Nanobody variants against a BsuPI domain protein

The target is an intracellular proteinase inhibitor BsuPI domain-containing protein from Pseudomonadota.

Target sequence: MGKIYSTPLFFQVIIDRMNLHCYSILLAVGLLAGPARLLAESTVQVEFIPRTPDQMGAFYEARGFPTPMLDLLSKQCFITVRIHNTGQQTIWLDLDSWEFSSGGKPLRRFHRNHWKPIWKNMQIPMAKQSTFRWTLLPEKLDYQPQEVEGGNIILPRVSTPISLKARFATDSDQQGPVITYTNDTLQCAYDSPE

Starting nanobody (the binder), numbered sequentially along the chain: QVQLQESGGGLVQAGGSLRLSCAASGSIADTDMMGWYRQAPGKQREFVAISFWGITRYAGSVKGRFTISRDNAKNTVYLQMNSLEPEDTAVYYCNVNANGEEYWGQGTQVTVSA

In silico complex, binder last:
């Protein structure tokens, strides 16, 4: 009887600090002609949902993944990521710009290309390799206003909390401002003992 | 056993919209992935969109134009298709995974004229 699964962590990304006090005072007292202050408001919502080995195993087993593939994946830390651009401008995901650490040490995220030679060496059918690829968060993706996409990221499994710094560019060349999100309490999920 | 039936296909002019539906004959409450695929004449079936674990993914060729959604009370998955192009012409298939098995619909034809 399964008792406890991973708890999804929902974090509000706060991109700008906005202050409407100037606008409220403006209405009450007639005028400040200065720059408008905006309320601190999230323009990107990012959810991180750690998945247990059993959750990942059942998910890919249902898609016909063979045992050697399932065994390898069950040893990793899977985190489902949902990204919603709630702002008014396009933002750009580049997973290589994200930083991960655990226990004060850098933690290297597995790039999607990490898996290709492994699956080839295991002689995994191309159809399963393709399915695996489609369930990963893309390495790069633009998010137009109001777009929602997600996918899995995969880290080495660790027992201590994971600190991450997520970044989104506000221009396609990554020369302009960067939206930064920090989460210091993410954890790999574990199956409940029975 | 789940049976899937797609509907909503048809002929539309470029720039137009269609909404595809995929009705399941049994409960889909326990499924953790639903998707849409398409196959144009002479081509292999290709991925269009999936929804799993509360997230969505789209093929690059349809991103921004297509939206997958679901209504669990109606056991139905939808694909809203906007800004259709002639290259979207294909048979569209619904896919659901349940009980360790994949289920596919019969397909619905979408034809986009120039």
């Amino acid at each position: 009887m399964g008792k406890i699964y991973s708890t999804p962590l929902f974090f509000q990304v706060i991109i700008d600090r906005m202050n409407l006090h100037c606008y409220s005072i403006l209405l009450a007292v007639g005028l400040l002609a200065g720059p408008a202050r905006l309320l601190a408001e999230s323009t990107v919502q990012v959810e991180f949902i750690p998945r247990t080995p059993d959750q990942m195993g059942a998910f890919y087993e249902a898609r016909g993944f063979p045992t050697p593939m399932l065994d390898l994946l069950s040893k990793q830390c899977f985190i489902t990521v949902r990204i919603h651009n709630t702002g008014q401008q396009t933002i750009w995901l580049d997973l290589d710009s994200w930083e991960f650490s655990s226990g004060g040490k850098p933690l290297r995220r597995f790039h999607r290309n990490h898996w290709k030679p492994i699956w080839k060496n295991m002689q995994i059918p191309m159809a399963k390799q393709s399915t695996f690829r489609w369930t990963l968060l893309p390495e790069k993706l633009d998010y137009q206003p109001q777009e929602v996409e997600g996918g899995n990221i995969i880290l080495p499994r660790v027992s201590t909390p994971i600190s991450l710094k997520a970044r989104f560019a506000t221009d396609s060349d990554q020369q302009g401002p960067v939206i930064t999100y920090t989460n210091d309490t993410l954890q790999c999920a574990y199956d409940s003992p029975e | 056993q789940v049976q899937l039936q797609e509907s909503g296909g048809g002929l539309v002019q470029a720039g137009g919209s269609l909404r595809l539906s995929c009705a399941a004959s049994g409960s889909i409450a326990d499924t953790d992935m639903m998707g849409w695929y398409r196959q144009a004449p002479g081509k292999q079936r290709e991925f269009v969109a999936i929804s799993f674990w509360g997230i969505t993914r789209y093929a690059g060729s349809v991103k921004g134009r297509f939206t997958i959604s679901r209504d669990n009370a109606k056991n139905t998955v939808y694909l809203q298709m906007n800004s259709l192009e002639p290259e979207d012409t294909a048979v569209y298939y619904c896919n659901v995974n349940a009980n360790g098995e994949e289920y596919w619909g019969q397909g619905t034809q979408v034809t986009v004229s120039a």

Nothing here is measured in a lab: every structure and every effect is a computer prediction.

1. Y58 in the binder's CDR2 packs against target E149 and hydrogen-bonds to it through its own backbone. Does Y58T send binding up or down, or leave it flat? Prediction: Flat. Threonine keeps the backbone bond and trades the packing for another hydrogen bond to E149, so the aromatic ring seems dispensable. The starting design remains the running best, on which each variant is built and against which it is judged.

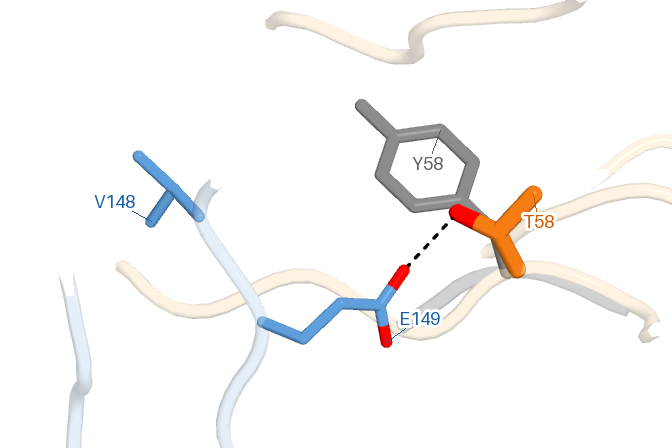
Y58T beside target V148 and E149, with the old side chain gray, the new one orange and target residues blue. The close-ups each come from a single predicted structure, whose polar contacts are dashed; a bond that most other predictions lack is treated as absent in the text.

2. In CDR2, W53 rests against target R51, Q55, F59 and T80, while T56 hydrogen-bonds to the backbone of target V148 and G150. Does W53E with T56K help or hurt? Prediction: It hurts, and both are dropped. E53 forms a salt bridge with R51 but loses the packing, and K56 keeps only the G150 bond. The charge pair may be poor compensation for a large nonpolar surface, though either replacement could be responsible.

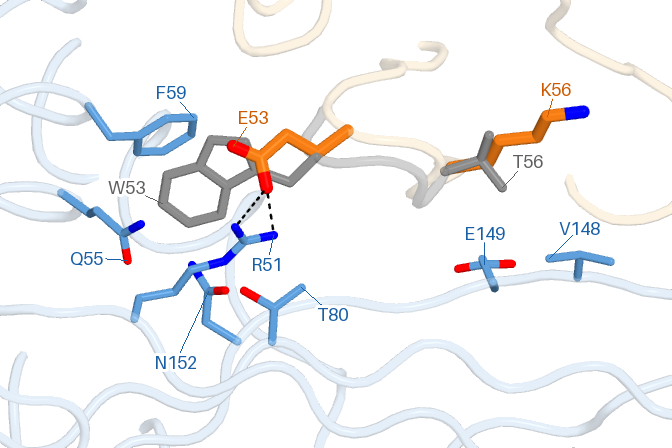
W53E and T56K among target R51, Q55, F59, T80 and V148.

3. CDR2's I55 nestles against target T80, R82, G150 and G151. True or false: I55Y makes the nanobody a weaker binder. Prediction: True, much weaker, so it is discarded. No reliable binding arrangement emerges, leaving no new contacts to read. A tyrosine ring is probably too bulky for a spot so close to the target's strands.

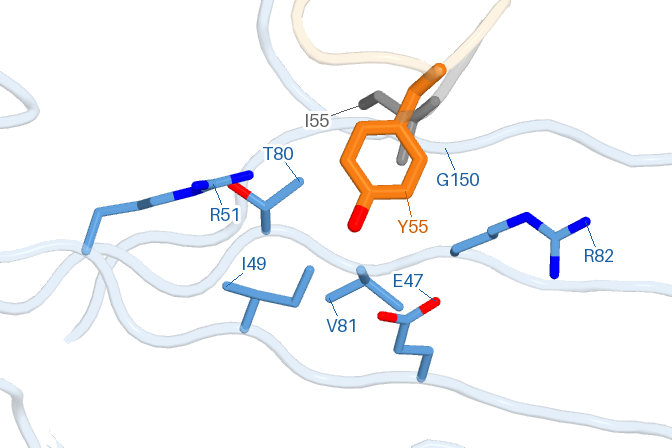
I55Y near target T80, V81, R82 and G150.

4. W53 and I55 make the packing contacts just described, and CDR3's E101 only grazes target A62. In what direction, if any, would W53L, I55V and E101R together move binding? Prediction: Upward, and this variant becomes the running best. L53 lies against target M56 and F59, with a backbone hydrogen bond to R51. V55 still meets T80, R82 and G150, while R101 stays peripheral. Smaller nonpolar side chains may seat CDR2 better, but no single replacement can claim the gain.

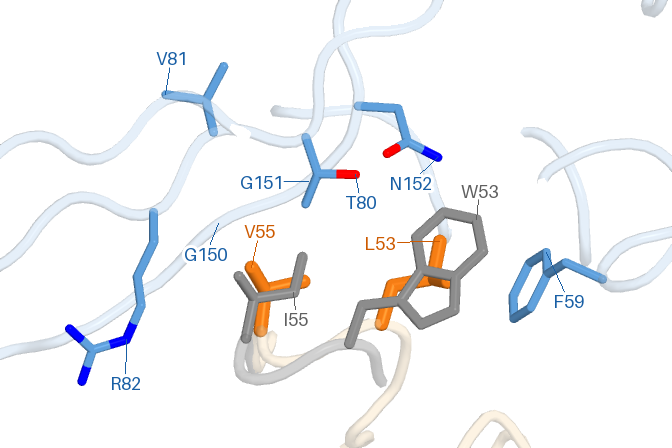
W53L and I55V beside target F59, T80, R82 and G150.

5. The binder's L53 now contacts target M56, F59 and R51. Would L53A hurt its grip on the target? Prediction: Yes, it would weaken binding sharply, so leucine stays. Alanine retains the backbone bond to R51 but reaches neither M56 nor F59. This position apparently needs enough nonpolar bulk to cover that patch of helix.

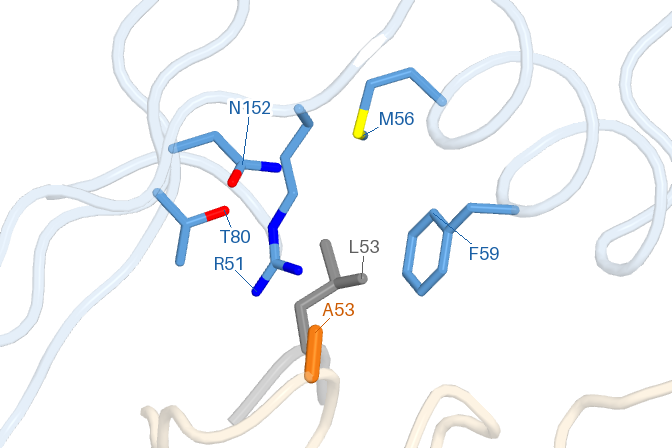
L53A facing target R51, M56 and F59.

6. D32 in CDR1 forms a salt bridge with target R63. Up, down or flat: how does D32Y affect binding? Prediction: Flat, and the running best is unchanged. Tyrosine finds no lasting contact with the target. Since the salt bridge disappears at no evident cost, it probably contributes little.

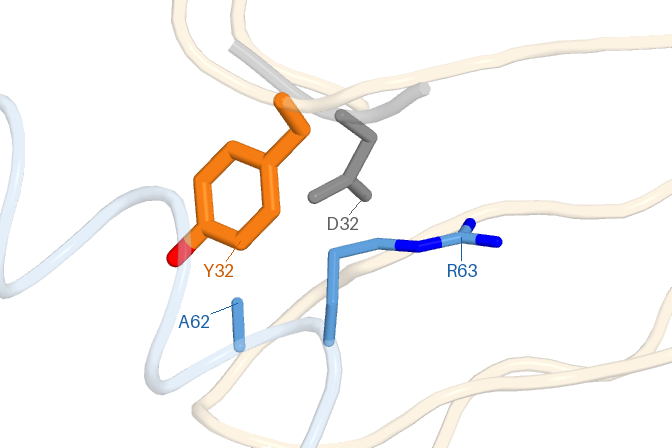
D32Y near target A62 and R63.

7. Next door in CDR1, T31 hydrogen-bonds to target R63 through its backbone. Does T31A help or hurt? Prediction: It helps, and A31 joins the running best. Alanine itself makes no steady target contact. The binder's D32 gives up its salt bridge and settles against target F59, and framework Y37 gains a hydrogen bond to R63. The benefit looks indirect, perhaps a repositioning of the loop.

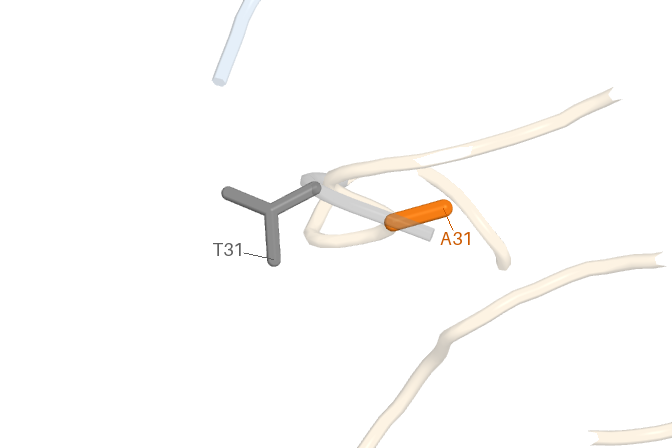
T31A, with no target residue close enough to be drawn.

8. The binder's V55 sits against target T80, R82 and G150. CDR3's E102 has a salt bridge to target R63 and a backbone bond to A62. True or false: V55T with E102N weakens binding. Prediction: True, and severely, so neither is kept. The complex has no trustworthy arrangement. Threonine puts a hydroxyl where valine had a methyl, and asparagine removes a negative charge beside R63. Either could be costly.

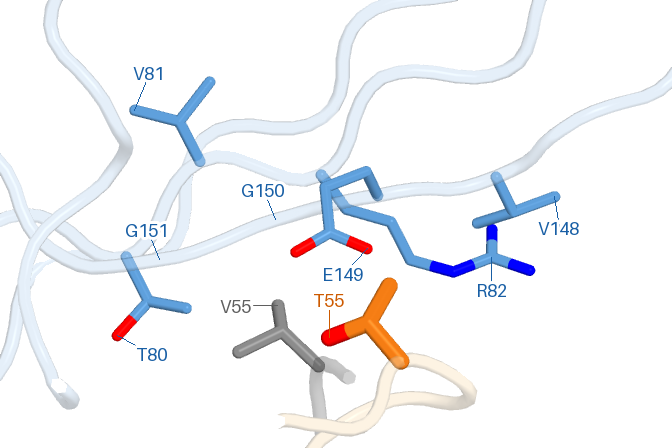
V55T among target T80, R82, E149 and G150.

9. Along CDR2, V55 fills its usual spot and Y58 bonds to target E149 through its backbone. Between them, R57 forms a salt bridge with E149, touches P138 and G150, and hydrogen-bonds to the backbone of W134 and L136, despite lying near the target's positive R112. Which way, if any, would V55S, R57V and Y58H move binding? Prediction: Steeply downward, and all are dropped. No dependable binding arrangement is found. Valine cannot reproduce arginine's polar network and serine offers little nonpolar surface, but the replacements cannot be judged separately.

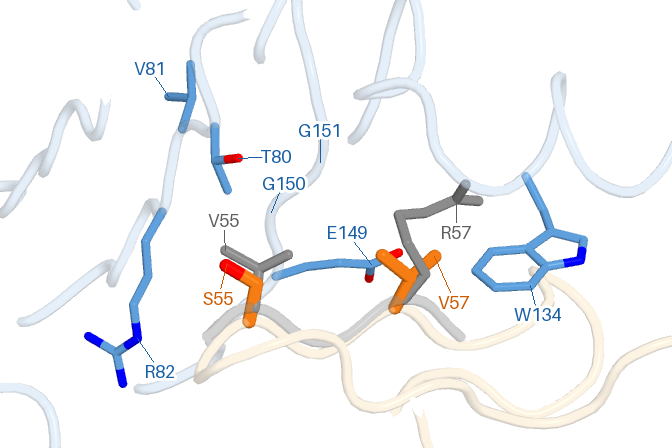
R57V and V55S, laid onto the earlier design's pose, near target T80, R82, W134 and E149.

10. M33 in CDR1 leans on target F59, R63 and W134. Would M33S loosen the binder's hold? Prediction: No, binding should hold steady, and methionine stays. Serine hydrogen-bonds to R63 and the binder's D32 regains its salt bridge there, while Y37, N95 and E102 lose polar links to that arginine. These exchanges may roughly cancel.

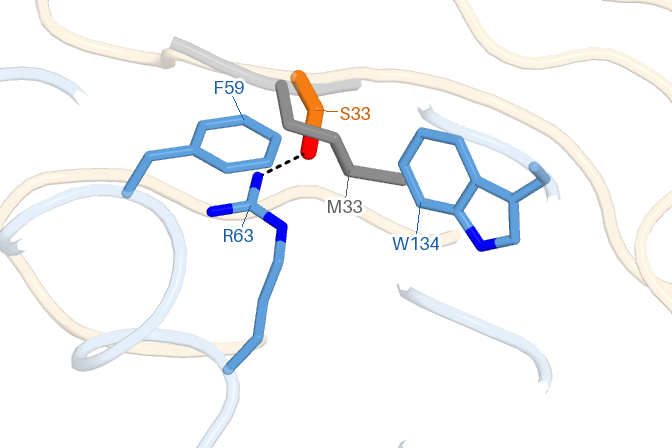
M33S facing target F59, R63 and W134.

11. The binder's V55 still touches target T80, R82 and G150. Is binding up, down or flat with V55L? Prediction: Far down, so valine is retained. Leucine keeps those contacts and adds G151, yet the binder loses Y58's backbone bond to E149, M33's packing on F59 and Y37's bond to R63. The longer, differently branched side chain may push the surrounding interface out of place.

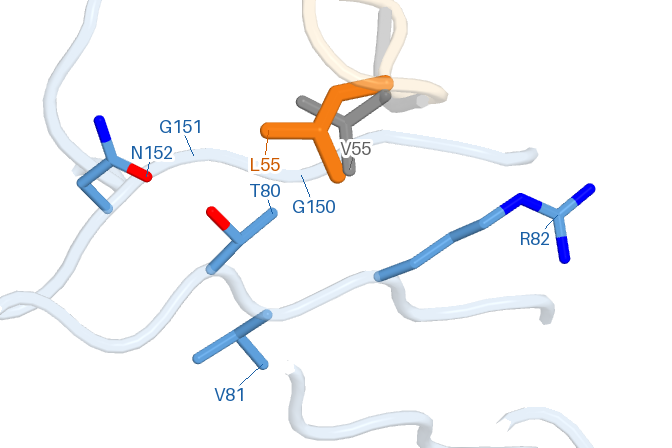
V55L against target T80, R82, G150 and G151.

12. In CDR2, I50 presses on target W134, while the backbones of T56 and Y58 bond to target G150 and E149. Do I50L, T56N and Y58K together help or hurt? Prediction: They hurt, and the running best stands. Both backbone bonds survive, but L50 hardly reaches W134, and the binder's Y37 and N97 lose hydrogen bonds to target R63. Looser packing on W134 is one possible cause, and the polar newcomers at 56 and 58 are another.

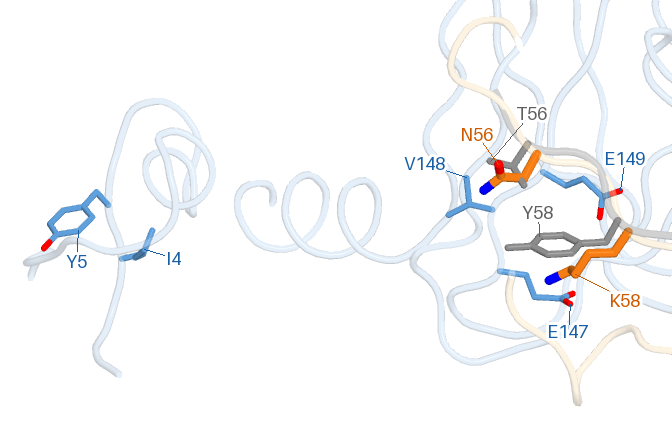
T56N and Y58K near target E147, V148 and E149.

13. The binder's T56 and Y58 hold target G150 and E149 through backbone bonds alone. True or false: T56I with Y58I gives a weaker binder. Prediction: False, it becomes stronger, and both enter the running best. The backbone bonds persist, and I58 also packs against E149. Isoleucine favors an extended backbone and may steady this pairing with the target's strand. Threonine shares that tendency, however, and was neutral at 58, so added nonpolar surface may matter too. The credit belongs to the pair.

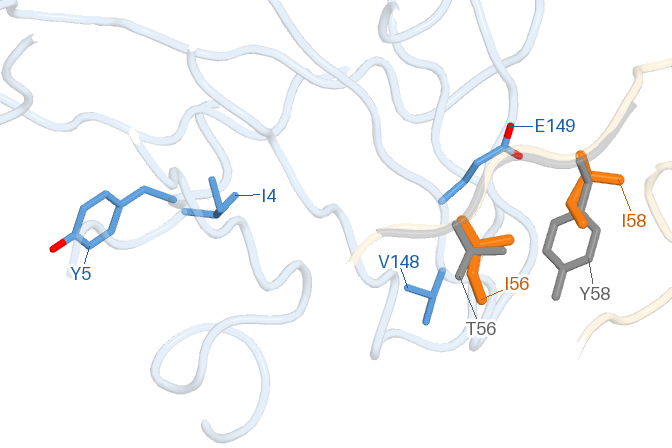
T56I and Y58I near target I4, Y5, V148 and E149.

14. N95 in CDR3 hydrogen-bonds to target R63. In what direction, if any, does N95R shift binding? Prediction: Downward, so asparagine stays. The new arginine places a positive charge beside R63. The binder's Y37 loses its bond there, and D32 and M33 leave target F59. Repulsion and crowding are likely causes, which D32's restored salt bridge to R63 does not offset.

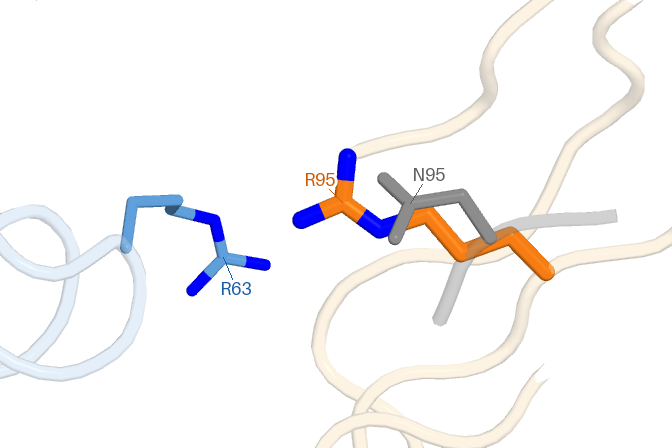
N95R beside target R63.

15. The binder's D32 touches target F59, CDR2's F52 lies against F59, W134 and T135, and V55 meets T80, R82 and G150. Would D32N, F52I and V55I hurt the grip? Prediction: Yes, greatly, and none is carried forward. Each new residue keeps its predecessor's partners, but the binder shifts. Its L53 leaves F59, R57 stops packing on W134, and framework K63 loses a salt bridge to target D142. Altered shape at 52 or 55 may be responsible, though the starting design does accommodate I55.

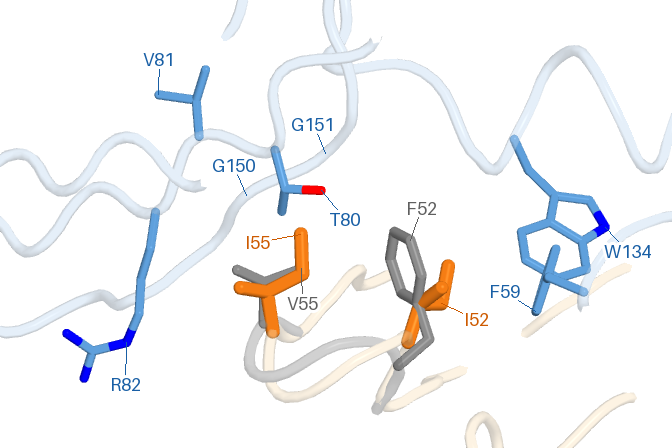
V55I and F52I, with the old binder laid onto the new pose, near target F59, T80, R82 and W134.

16. The binder's F52 contacts target F59, W134 and T135, and L53 covers M56 and F59. Up, down or flat: what do F52W and L53E do to binding? Prediction: Down by a wide margin, so both are discarded. W52 loses W134. E53 gains a salt bridge to R51 and a backbone bond to R82 but abandons M56 and F59. As with the earlier glutamate and alanine at 53, lost nonpolar packing is a plausible cause, although the larger ring at 52 may contribute.

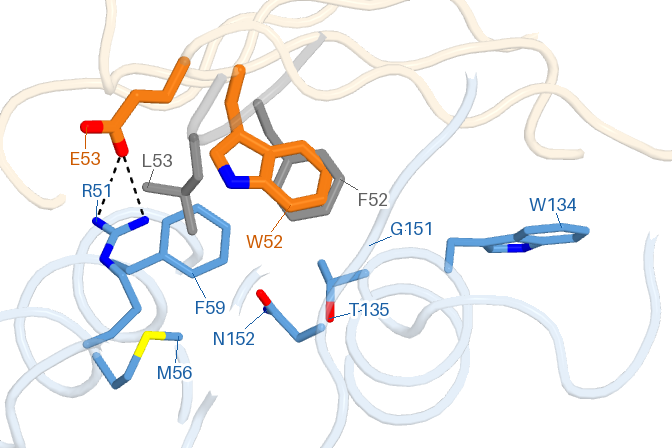
F52W and L53E among target R51, M56, F59, W134 and T135.

17. R101 in CDR3 just brushes target A62. Does R101Y help or hurt? Prediction: Neither, and arginine stays. Tyrosine makes equally slight contact, suggesting that this side chain matters little to the interface.

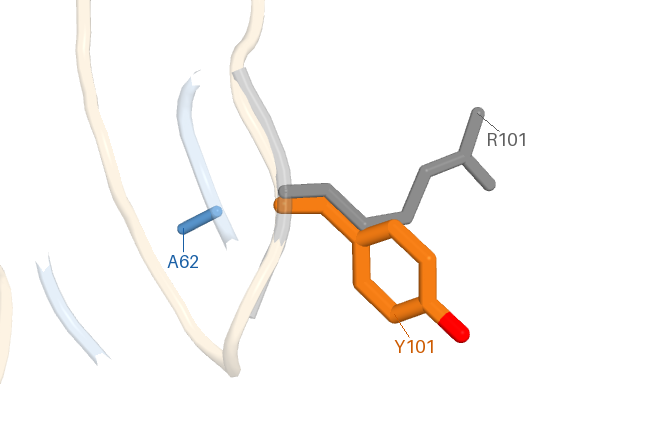
R101Y near target A62.

The overall best is variant 13, which carries T31A, W53L, I55V, T56I, Y58I and E101R. It is predicted to bind far better than the starting design, with a confidently modelled interface.

Final sequence: QVQLQESGGGLVQAGGSLRLSCAASGSIADADMMGWYRQAPGKQREFVAISFLGVIRIAGSVKGRFTISRDNAKNTVYLQMNSLEPEDTAVYYCNVNANGREYWGQGTQVTVSA

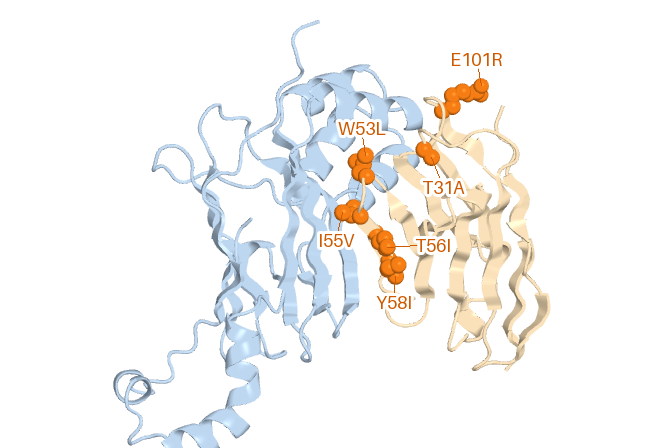
The final complex, with the target pale blue, the binder pale orange and side chains that differ from the start as orange spheres.

What does this target want from a binder? The predictions favor a closely fitted, largely nonpolar CDR2. Leucine at 53 covers target M56 and F59, and compact valine at 55 fits against T80, R82 and G150. F52, I50 and framework F47 gather around target W134. Isoleucines at 56 and 58, favored as a pair, keep backbone bonds to G150 and E149.

Polar contacts surround this packing in the modelled complex. The binder's R57 links target E149 to the backbone of W134 and L136, and its K63 pairs with target D142 and E147. Target R63 is met by neutral or acidic partners, the binder's Y37, N95, N97 and E102. These roles rest mostly on the structures, since few of the positions are tested alone. Alanine is favored at binder position 31, while 32, 33 and 101 each tolerate a very different residue.

The predictions argue against tyrosine or leucine at 55, alanine at 53 and arginine at 95. Glutamate at 53, polar residues at 55, and replacements at 50, 52, 57 and 102 also fare poorly, though only in combinations. A new salt bridge or extra contact is not favored when it comes at the expense of the surrounding fit.